Point mutations in an antibody Fv designed against a Buchnera aphidicola protein

The target was a peptidoglycan DD-metalloendopeptidase family protein from Buchnera aphidicola, possibly a single domain of it, with the sequence: MKFFYNYSIKNDGIEISGTQGQSIFASSKGKVVYIGDIFKIYGKLIIIKHDNNYLSIYGFNKNIFVKLNDQVYENQKISTMGYSNNNLAKLYFEIRFQGNPINLLNLFPNIRLKKY

The starting Fv had these heavy-chain (HC) and light-chain (LC) variable domains: VH: DVQLQESGPSLVKPSQTLSLTCSVTGDSITSGYWSWIRKFPGNRLEYMGYVASDDYTEYNPSLKSRISITRDTSKNQYYLDLNSVTTEDTATYYCANLRYAYWGQGTLVTVSA VL: DIVLTQSPATLSVTPGNSVSLSCRASQSVTNNLHWYQQKSHESPRLLIKAASILESGIPSRFSGSGSGTDFTLSINSVETEDFGMYFCQQGWGDLDTFGGGTKLEIK

In silico complex, binder last:
């Protein structure tokens, strides 16, 4: 299977272009530990805690389908894509290890995106 | 315990609108996505669509011209309206939340003159 | 639309024997493929989520395998309570879809 995506490196993560309403999926199994918009530059956020002190962070969500403390499996639908601050349909995606951001291109060189 | 219960008429005439209610207890419909699914005679299942936060909806393209799914968060209920029904719409209708594997008991709706 | 094709349509089995049910997707659904059982006059019951994860409370004689486009539900040593309809369902597409079902019946 072949995946196509556009991305840009922003701050500690990446922004992945798409269409509004596009499904967003959990990158790995884990537990939802945050849902909110306190970090203004990334809109509504979902944060999922994974094994071995990894966090995945999903920004610019429109509709959120999970609740705090939910268990999720890898590739489980968690939200729909919304708009960035520039009114472009985007997903902000970041991974942290022990609280520190990690380089996504070294870890996930073929970041998977649902094809439209 | 989360429970979903369908209610509405069991008999609808062709060309009328089929209207069903799903009453949800034990969980709030303000978040998540809340679906309607039907089972035809012959045991085939069809996903009809869902309603989510901000009243966002997605519909099965085969139904898009005649389906509406809405909600009333103050009553914790969501609704199916299917316009211009024919006998081919005879089915058992389920409300469901597949994220948590919640299903109602189902309600048989017969479309007949 | 992601079309799920289940085979066989009907499977006759003597209790105690093992069976495998097939689900094929028209395009990859990753591991986002789930198996349901539906007995007469009951609502569907989730058996397997995400291709291979056994749902809590489901007997261990049920197992799932596969990824992408080809998926299998296996029932080791079928019991009389297992007869009924089995559906696969994908959650990867814009909308969920179900397979046409496999009827498991006593031989």
């Amino acid at each position: 299977m072949k995946f196509f995506y556009n991305y840009s490196i922003k701050n500690d993560g990446i922004e992945i272009s798409g269409t509004q309403g596009q499904s967003i999926f959990a990158s790995s199994k884990g537990k939802v530990v945050y849902i909110g918009d306190i970090f203004k530059i990334y809109g509504k956020l979902i944060i999922i805690k994974h094994d071995n002190n990894y966090l995945s962070i999903y920004g610019f969500n429109k509709n959120i389908f999970v609740k705090l403390n939910d268990q999720v499996y890898e590739n489980q639908k968690i939200s729909t894509m919304g708009y960035s601050n520039n009114n472009l349909a985007k997903l902000y995606f970041e991974i942290r290890f022990q609280g520190n951001p990690i380089n996504l291109l070294n870890l996930f060189p073929n970041i998977r995106l649902k094809k439209y | 315990d989360v429970q979903l219960q369908e209610s509405g008429p069991s008999l609808v005439k062709p060309s009328q609108t089929l209207s069903l209610t799903c009453s949800v207890t034990g969980d709030s419909i303000t978040s998540g996505y809340w679906s309607w699914i039907r089972k035809f005679p012959g045991n085939r299942l069809e996903y009809m669509g869902y309603v989510a936060s901000d009243d966002y909806t997605e519909y099965n393209p085969s139904l898009k011209s005649r389906i509406s799914i809405t909600r009333d968060t103050s009553k914790n209920q969501y609704y199916l309206d299917l316009n211009s029904v024919t006998t081919e719409d005879t089915a058992t209708y389920y409300c469901a939340n597949l994220r948590y594997a919640y299903w109602g008991q189902g309600t048989l709706v017969t479309v007949s003159a | 639309d992601i079309v799920l094709t289940q085979s066989p349509a009907t499977l006759s089995v003597t209790p105690g024997n093992s069976v495998s049910l097939s689900c094929r997707a028209s395009q990859s659904v990753t591991n986002n493929l789930h198996w349901y059982q539906q007995k007469s006059h009951e609502s569907p019951r989730l058996l397997i989520k995400a291709a291979s994860i056994l749902e809590s409370g489901i007997p261990s004689r049920f197992s799932g395998s596969g990824s992408g486009t080809d998926f299998t539900l296996s029932i080791n040593s079928v019991e009389t309570e297992d007869f009924g309809m089995y559906f696969c369902q994908q959650g990867w597409g814009d909308l969920d879809t179900f397979g046409g079902g496999t009827k498991l019946e006593i031989k």

The site centred on the target's loop residues Lys62 to Lys67 and Tyr73 to Lys77, along with strand residues including Ser23, Phe25 and Asp70. The heavy chain initially lay against Asn63, Phe65, Lys67, Asp70 and Gln76, and the light chain against Phe25, Tyr73, Glu74 and Asn75. Binder residues are marked HC or LC and numbered sequentially along each chain, not by an antibody scheme; unmarked residues belong to the target.

All structures and effects on binding came from a prediction model, so they are plausible estimates and not measurements. Each trial made one mutation in the reference, meaning the best design up to that point, and was compared with it.

Trial 1 changed LC Thr30 to Leu in CDR-L1, and by the model the variant was less likely to bind. The threonine had only grazed Asn75, whereas the leucine packed against Met1. A hydrophobic contact with the first residue of the chain, often a mobile position, may have been worth little. The starting design remained the reference.

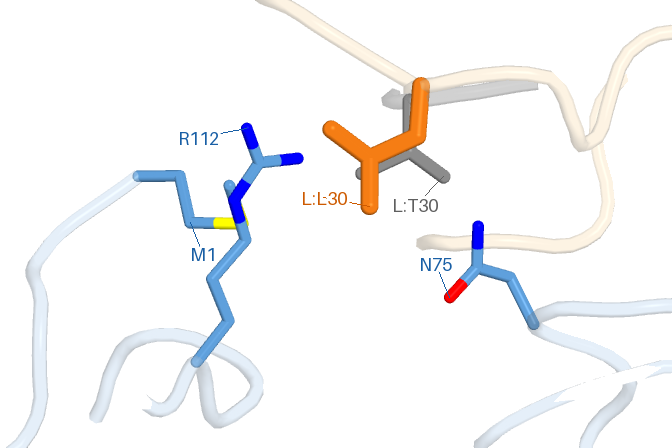
LC Thr30 to Leu with Met1, Asn75 and Arg112, showing, as in all close-ups, the old side chain in gray, the new one in orange and target residues in blue. These views use one predicted model apiece and draw its polar contacts as dashes; a bond that most other predictions lack is treated as absent in the text.

In trial 2, LC Thr30 to Asn also lowered the predicted likelihood of binding and was dropped. The asparagine was polar, like the threonine, and made the same marginal contact with Asn75, so the contacts did not explain the difference.

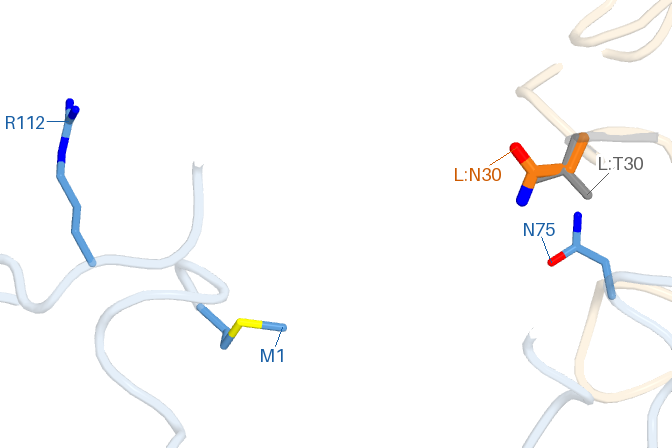
LC Thr30 to Asn, with Met1, Asn75 and Arg112 of the target.

Trial 3 took LC Asn32 to Tyr, also in CDR-L1, and the model made the Fv far less likely to bind. The asparagine had formed a hydrogen bond to the backbone of Asn75. With tyrosine, the complex could not be placed reliably. A large ring may not have fitted where a short amide reached the target's main chain, and the mutation was discarded.

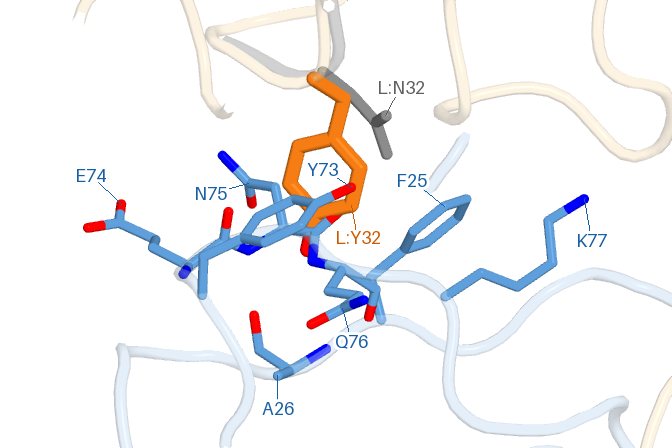
LC Asn32 to Tyr, with the variant laid onto the earlier design's pose near Phe25 and Tyr73 to Lys77.

LC Asn32 to Leu, in trial 4, likewise left the design far less likely to bind in the prediction. Again no dependable binding arrangement emerged. Leucine is close to asparagine in size but has no side-chain hydrogen-bonding groups, which suggested that bulk alone was not the problem and that the bond to Asn75 mattered. LC Asn32 was retained.

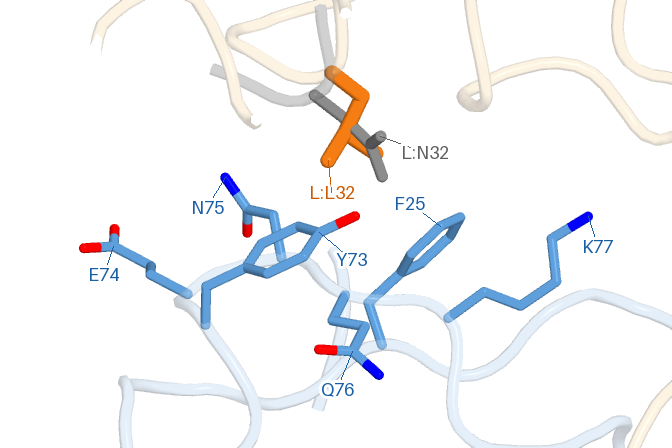
LC Asn32 to Leu, with Phe25 and Tyr73 to Lys77.

Trial 5 changed HC Gly32 to Leu in CDR-H1, giving a design that was more likely to bind, by the model. The glycine had made only glancing contact with Ile64 and Phe65. The leucine packed against Phe65, Val66 and Lys67, and its backbone formed a hydrogen bond with that of Ile64. It probably filled vacant space beside a largely nonpolar stretch and steadied the two main chains against each other. This variant became the reference.

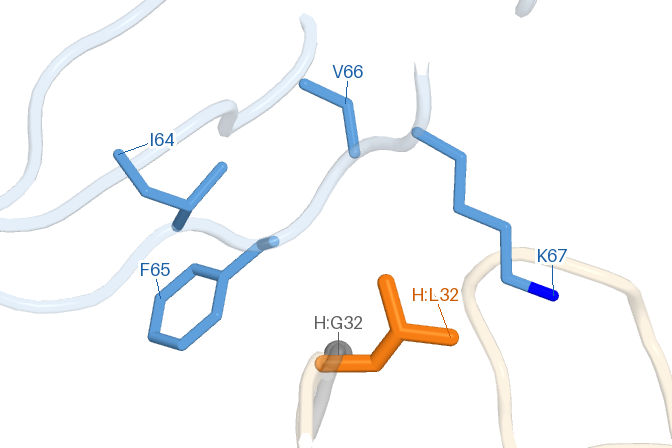
HC Gly32 to Leu, with Ile64, Phe65, Val66 and Lys67.

With LC Thr30 to Ser in trial 6, the modelled chance of binding fell, and the reference stood. The serine formed a hydrogen bond to Asn75, which the threonine had merely brushed, so the contacts did not account for the decline. Leucine, asparagine and serine all lack threonine's branched beta carbon, which may have helped to shape the loop.

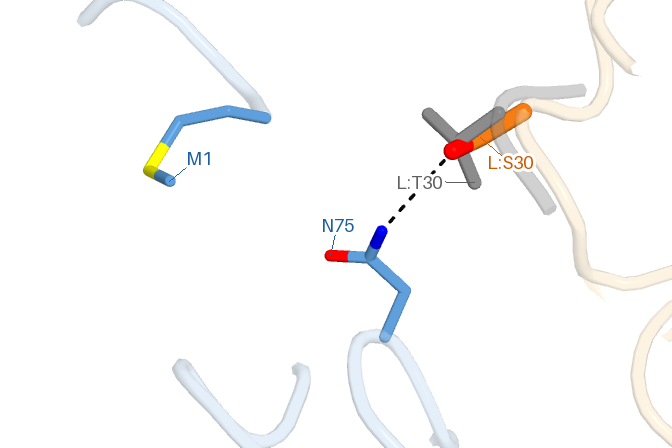
LC Thr30 to Ser, with Met1 and Asn75.

Trial 7 replaced HC Ser53 with Tyr in CDR-H2, and binding became far less likely according to the model. The serine had held Asn63 by hydrogen bonding through both its backbone and its side chain. The tyrosine lost that hold and bonded to Lys44 instead, while LC Asn32 gained a hydrogen bond to Tyr73. These new bonds apparently did not make up for the close fit at Asn63, and the serine was kept.

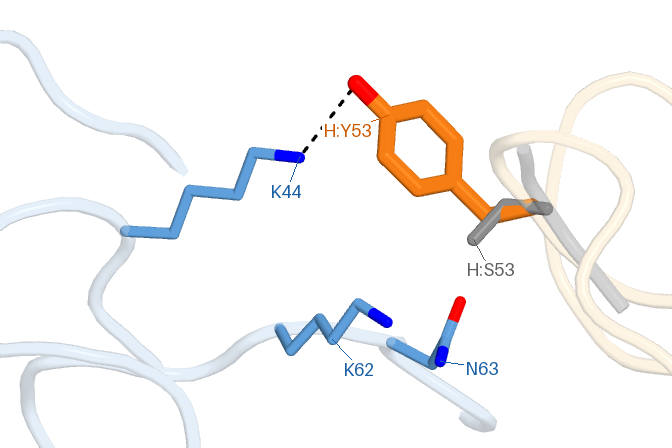
HC Ser53 to Tyr, with Lys44, Lys62 and Asn63.

In trial 8, HC Ser53 to Phe was also predicted to make the Fv far less likely to bind and was set aside. The hydrogen bonding to Asn63 gave way to a complex whose arrangement was uncertain. Taken together, the two aromatic variants suggested that there was too little room for a ring beside Asn63, with or without a hydroxyl.

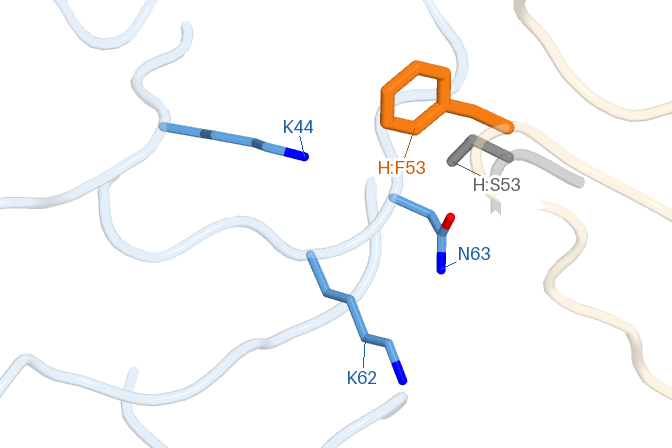
HC Ser53 to Phe, with Lys44, Lys62 and Asn63.

Trial 9 changed HC Tyr100 to Glu in CDR-H3, and the model judged the result less likely to bind. The tyrosine had packed against Asp70 and formed a hydrogen bond to it. The glutamate instead brought a negative charge close to that aspartate, and the backbone bond between HC Leu32 and Ile64 was lost too. Repulsion in place of a favorable contact was the probable cause. The reference was unchanged.

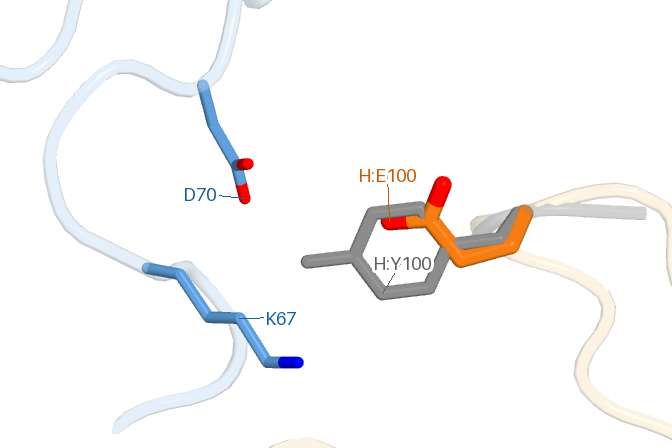
HC Tyr100 to Glu, with Lys67 and Asp70.

LC Asp94 to Glu, in CDR-L3, left the design about as likely to bind as before in trial 10, by the model. The aspartate had sat at the fringe of Ser23 and Lys77, and the longer glutamate reached Ser23 with a hydrogen bond. A bond at the edge of an interface competes with water, which may explain the lack of benefit. The mutation was not carried forward.

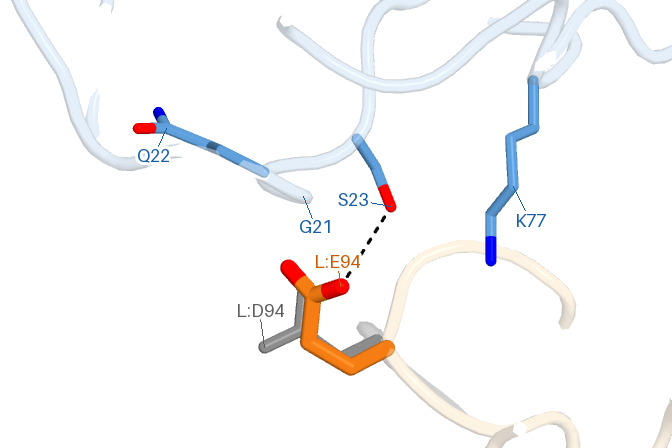
LC Asp94 to Glu, with Gly21, Gln22, Ser23 and Lys77.

Trial 11 changed HC Arg99 to Asn in CDR-H3, and the Fv was predicted to be more likely to bind. The arginine had formed a salt bridge with Asp70, packed against Asp70 and Gln76, and bonded to the backbone of Gln71. The asparagine exchanged these contacts for hydrogen bonds to the backbones of Phe65 and Lys77, linking the two target loops. Elsewhere, HC Ala52 now packed against Asn63, HC Tyr100 bonded to the backbone of Lys67, and LC Asp96 formed a salt bridge with Lys77. The shorter, neutral side chain seemed to let the whole Fv settle more closely. The variant, which also carried HC Leu32, became the reference.

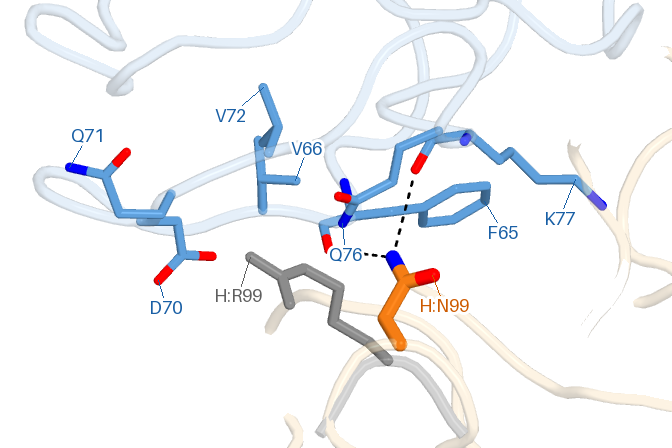
HC Arg99 to Asn, with Phe65, Val66, Asp70, Gln71, Gln76 and Lys77.

In trial 12, LC Gly93 to Ala in CDR-L3 made no appreciable difference to the predicted likelihood of binding. The glycine had lightly touched Ser23 and Lys77, and the alanine bonded to Lys77 through its backbone. The methyl group appeared to be tolerated without being useful, and the glycine stayed.

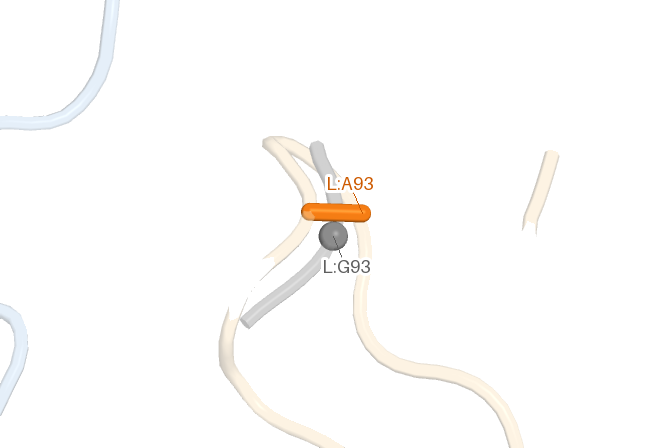
LC Gly93 to Ala, with no target residue close enough to be drawn.

Trial 13 shortened HC Leu32 to Ala, which by the model made the design less likely to bind. Like the original glycine, the alanine only skimmed Ile64 and Phe65, giving up the leucine's packing and backbone bond. Also lost were the contact of HC Ala52 with Asn63 and the bonds from HC Asn99 and HC Tyr100 to the backbones of Lys77 and Lys67, respectively. The leucine's bulk thus appeared to support the surrounding interface, and it was retained.

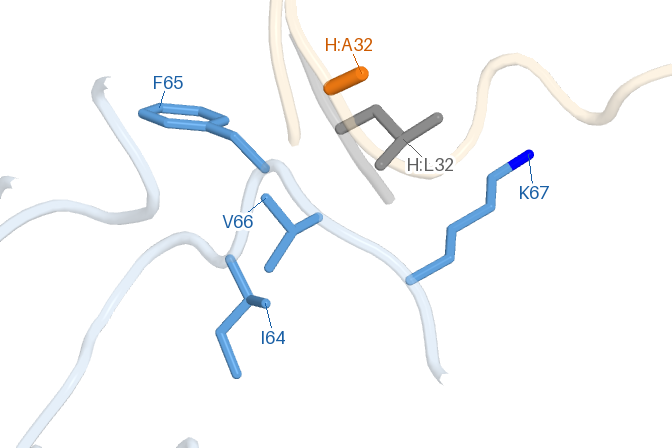
HC Leu32 to Ala, with Ile64, Phe65, Val66 and Lys67.

When trial 14 changed HC Leu32 to Lys, the model found the variant far less likely to bind. The lysine kept the backbone bond to Ile64 and the packing against Phe65 and Lys67, but it lost Val66 and placed a positive charge near Lys67. HC Ala52 no longer packed against Asn63, and HC Asn99 and HC Tyr100 lost their bonds to the backbones of Phe65 and Lys67, respectively. Repulsion probably outweighed the remaining packing, so this position seemed to need uncharged bulk. The reference stood.

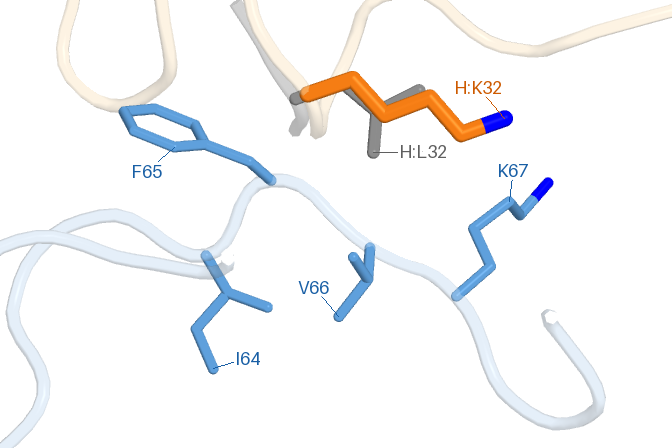
HC Leu32 to Lys, with Ile64, Phe65, Val66 and Lys67.

Trial 15, LC Glu55 to Ala in CDR-L2, gave a design about equally likely to bind in the model and was not adopted. Neither side chain made a persistent contact with the target. HC Tyr100 lost its bond to the backbone of Lys67, which suggested that this bond alone contributed little.

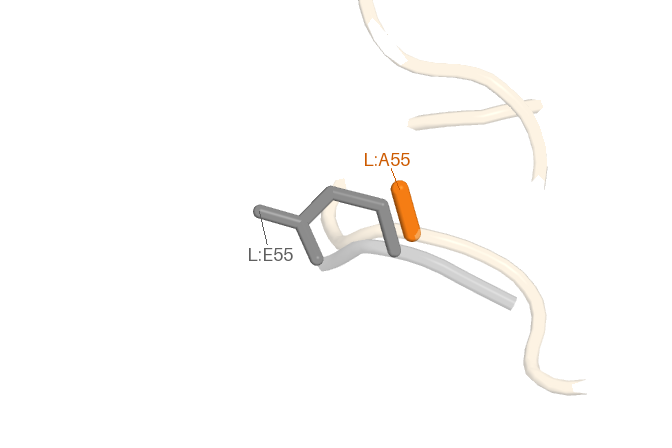
LC Glu55 to Ala, with no target residue near enough to be drawn.

Trial 16 changed LC Asn31 to Phe in CDR-L1, and the modelled likelihood of binding dropped sharply. The asparagine had formed hydrogen bonds to the backbone of Glu74 and to Asn75, while the phenylalanine found no lasting contact. A nonpolar ring presumably had nothing to offer this polar turn, and the asparagine was kept.

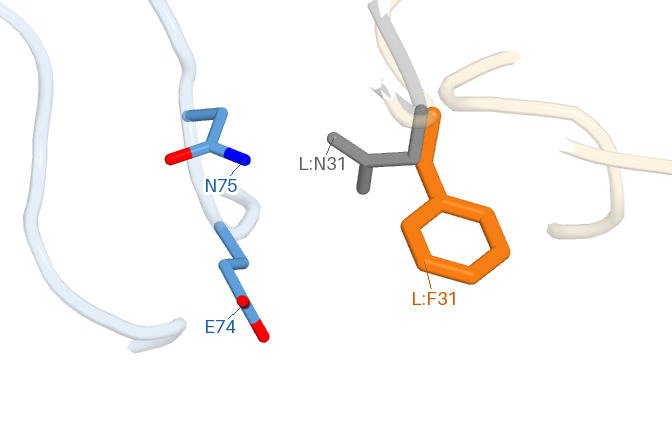
LC Asn31 to Phe, with Glu74 and Asn75.

The best design overall was that of trial 11, combining HC Gly32 to Leu with HC Arg99 to Asn. By the model it was more likely to bind than the starting Fv, although its interface was predicted with only moderate confidence. Its sequence was: VH: DVQLQESGPSLVKPSQTLSLTCSVTGDSITSLYWSWIRKFPGNRLEYMGYVASDDYTEYNPSLKSRISITRDTSKNQYYLDLNSVTTEDTATYYCANLNYAYWGQGTLVTVSA VL: DIVLTQSPATLSVTPGNSVSLSCRASQSVTNNLHWYQQKSHESPRLLIKAASILESGIPSRFSGSGSGTDFTLSINSVETEDFGMYFCQQGWGDLDTFGGGTKLEIK

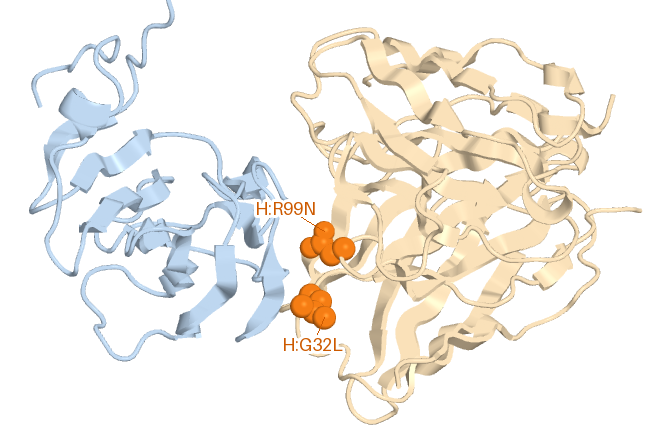
The whole final complex, with the target in pale blue, the binder in pale orange and the side chains that differ from the start as orange spheres.

For this target, the predictions favored nonpolar packing along Phe65 to Lys67, combined with short polar side chains that reached the target's backbone. They preferred a sizeable hydrophobic residue at HC 32, a small polar one at HC 53 beside Asn63, and asparagine over arginine at HC 99, even at the cost of a salt bridge. They also favored HC Tyr100 against Asp70, LC Asn31 and LC Asn32 along Glu74 and Asn75, and threonine at LC 30.

Other modelled contacts were not tested by mutation: HC Tyr33 and HC Tyr50 on Phe65, HC Ala52 and HC Tyr56 on Asn63, LC His34 and LC Ala50 on Tyr73, LC Trp92 on Phe25 and Asn75, and the salt bridges from HC Asp27 to Lys67 and LC Asp96 to Lys77. The changes tried at LC 55, LC 93 and LC 94 mattered little. The predictions argued against aromatic or hydrophobic replacements for the small hydrogen-bonding residues at HC 53, LC 31 and LC 32, against a positive charge beside Lys67 or a negative one beside Asp70, and against counting on an extra peripheral hydrogen bond to improve a design.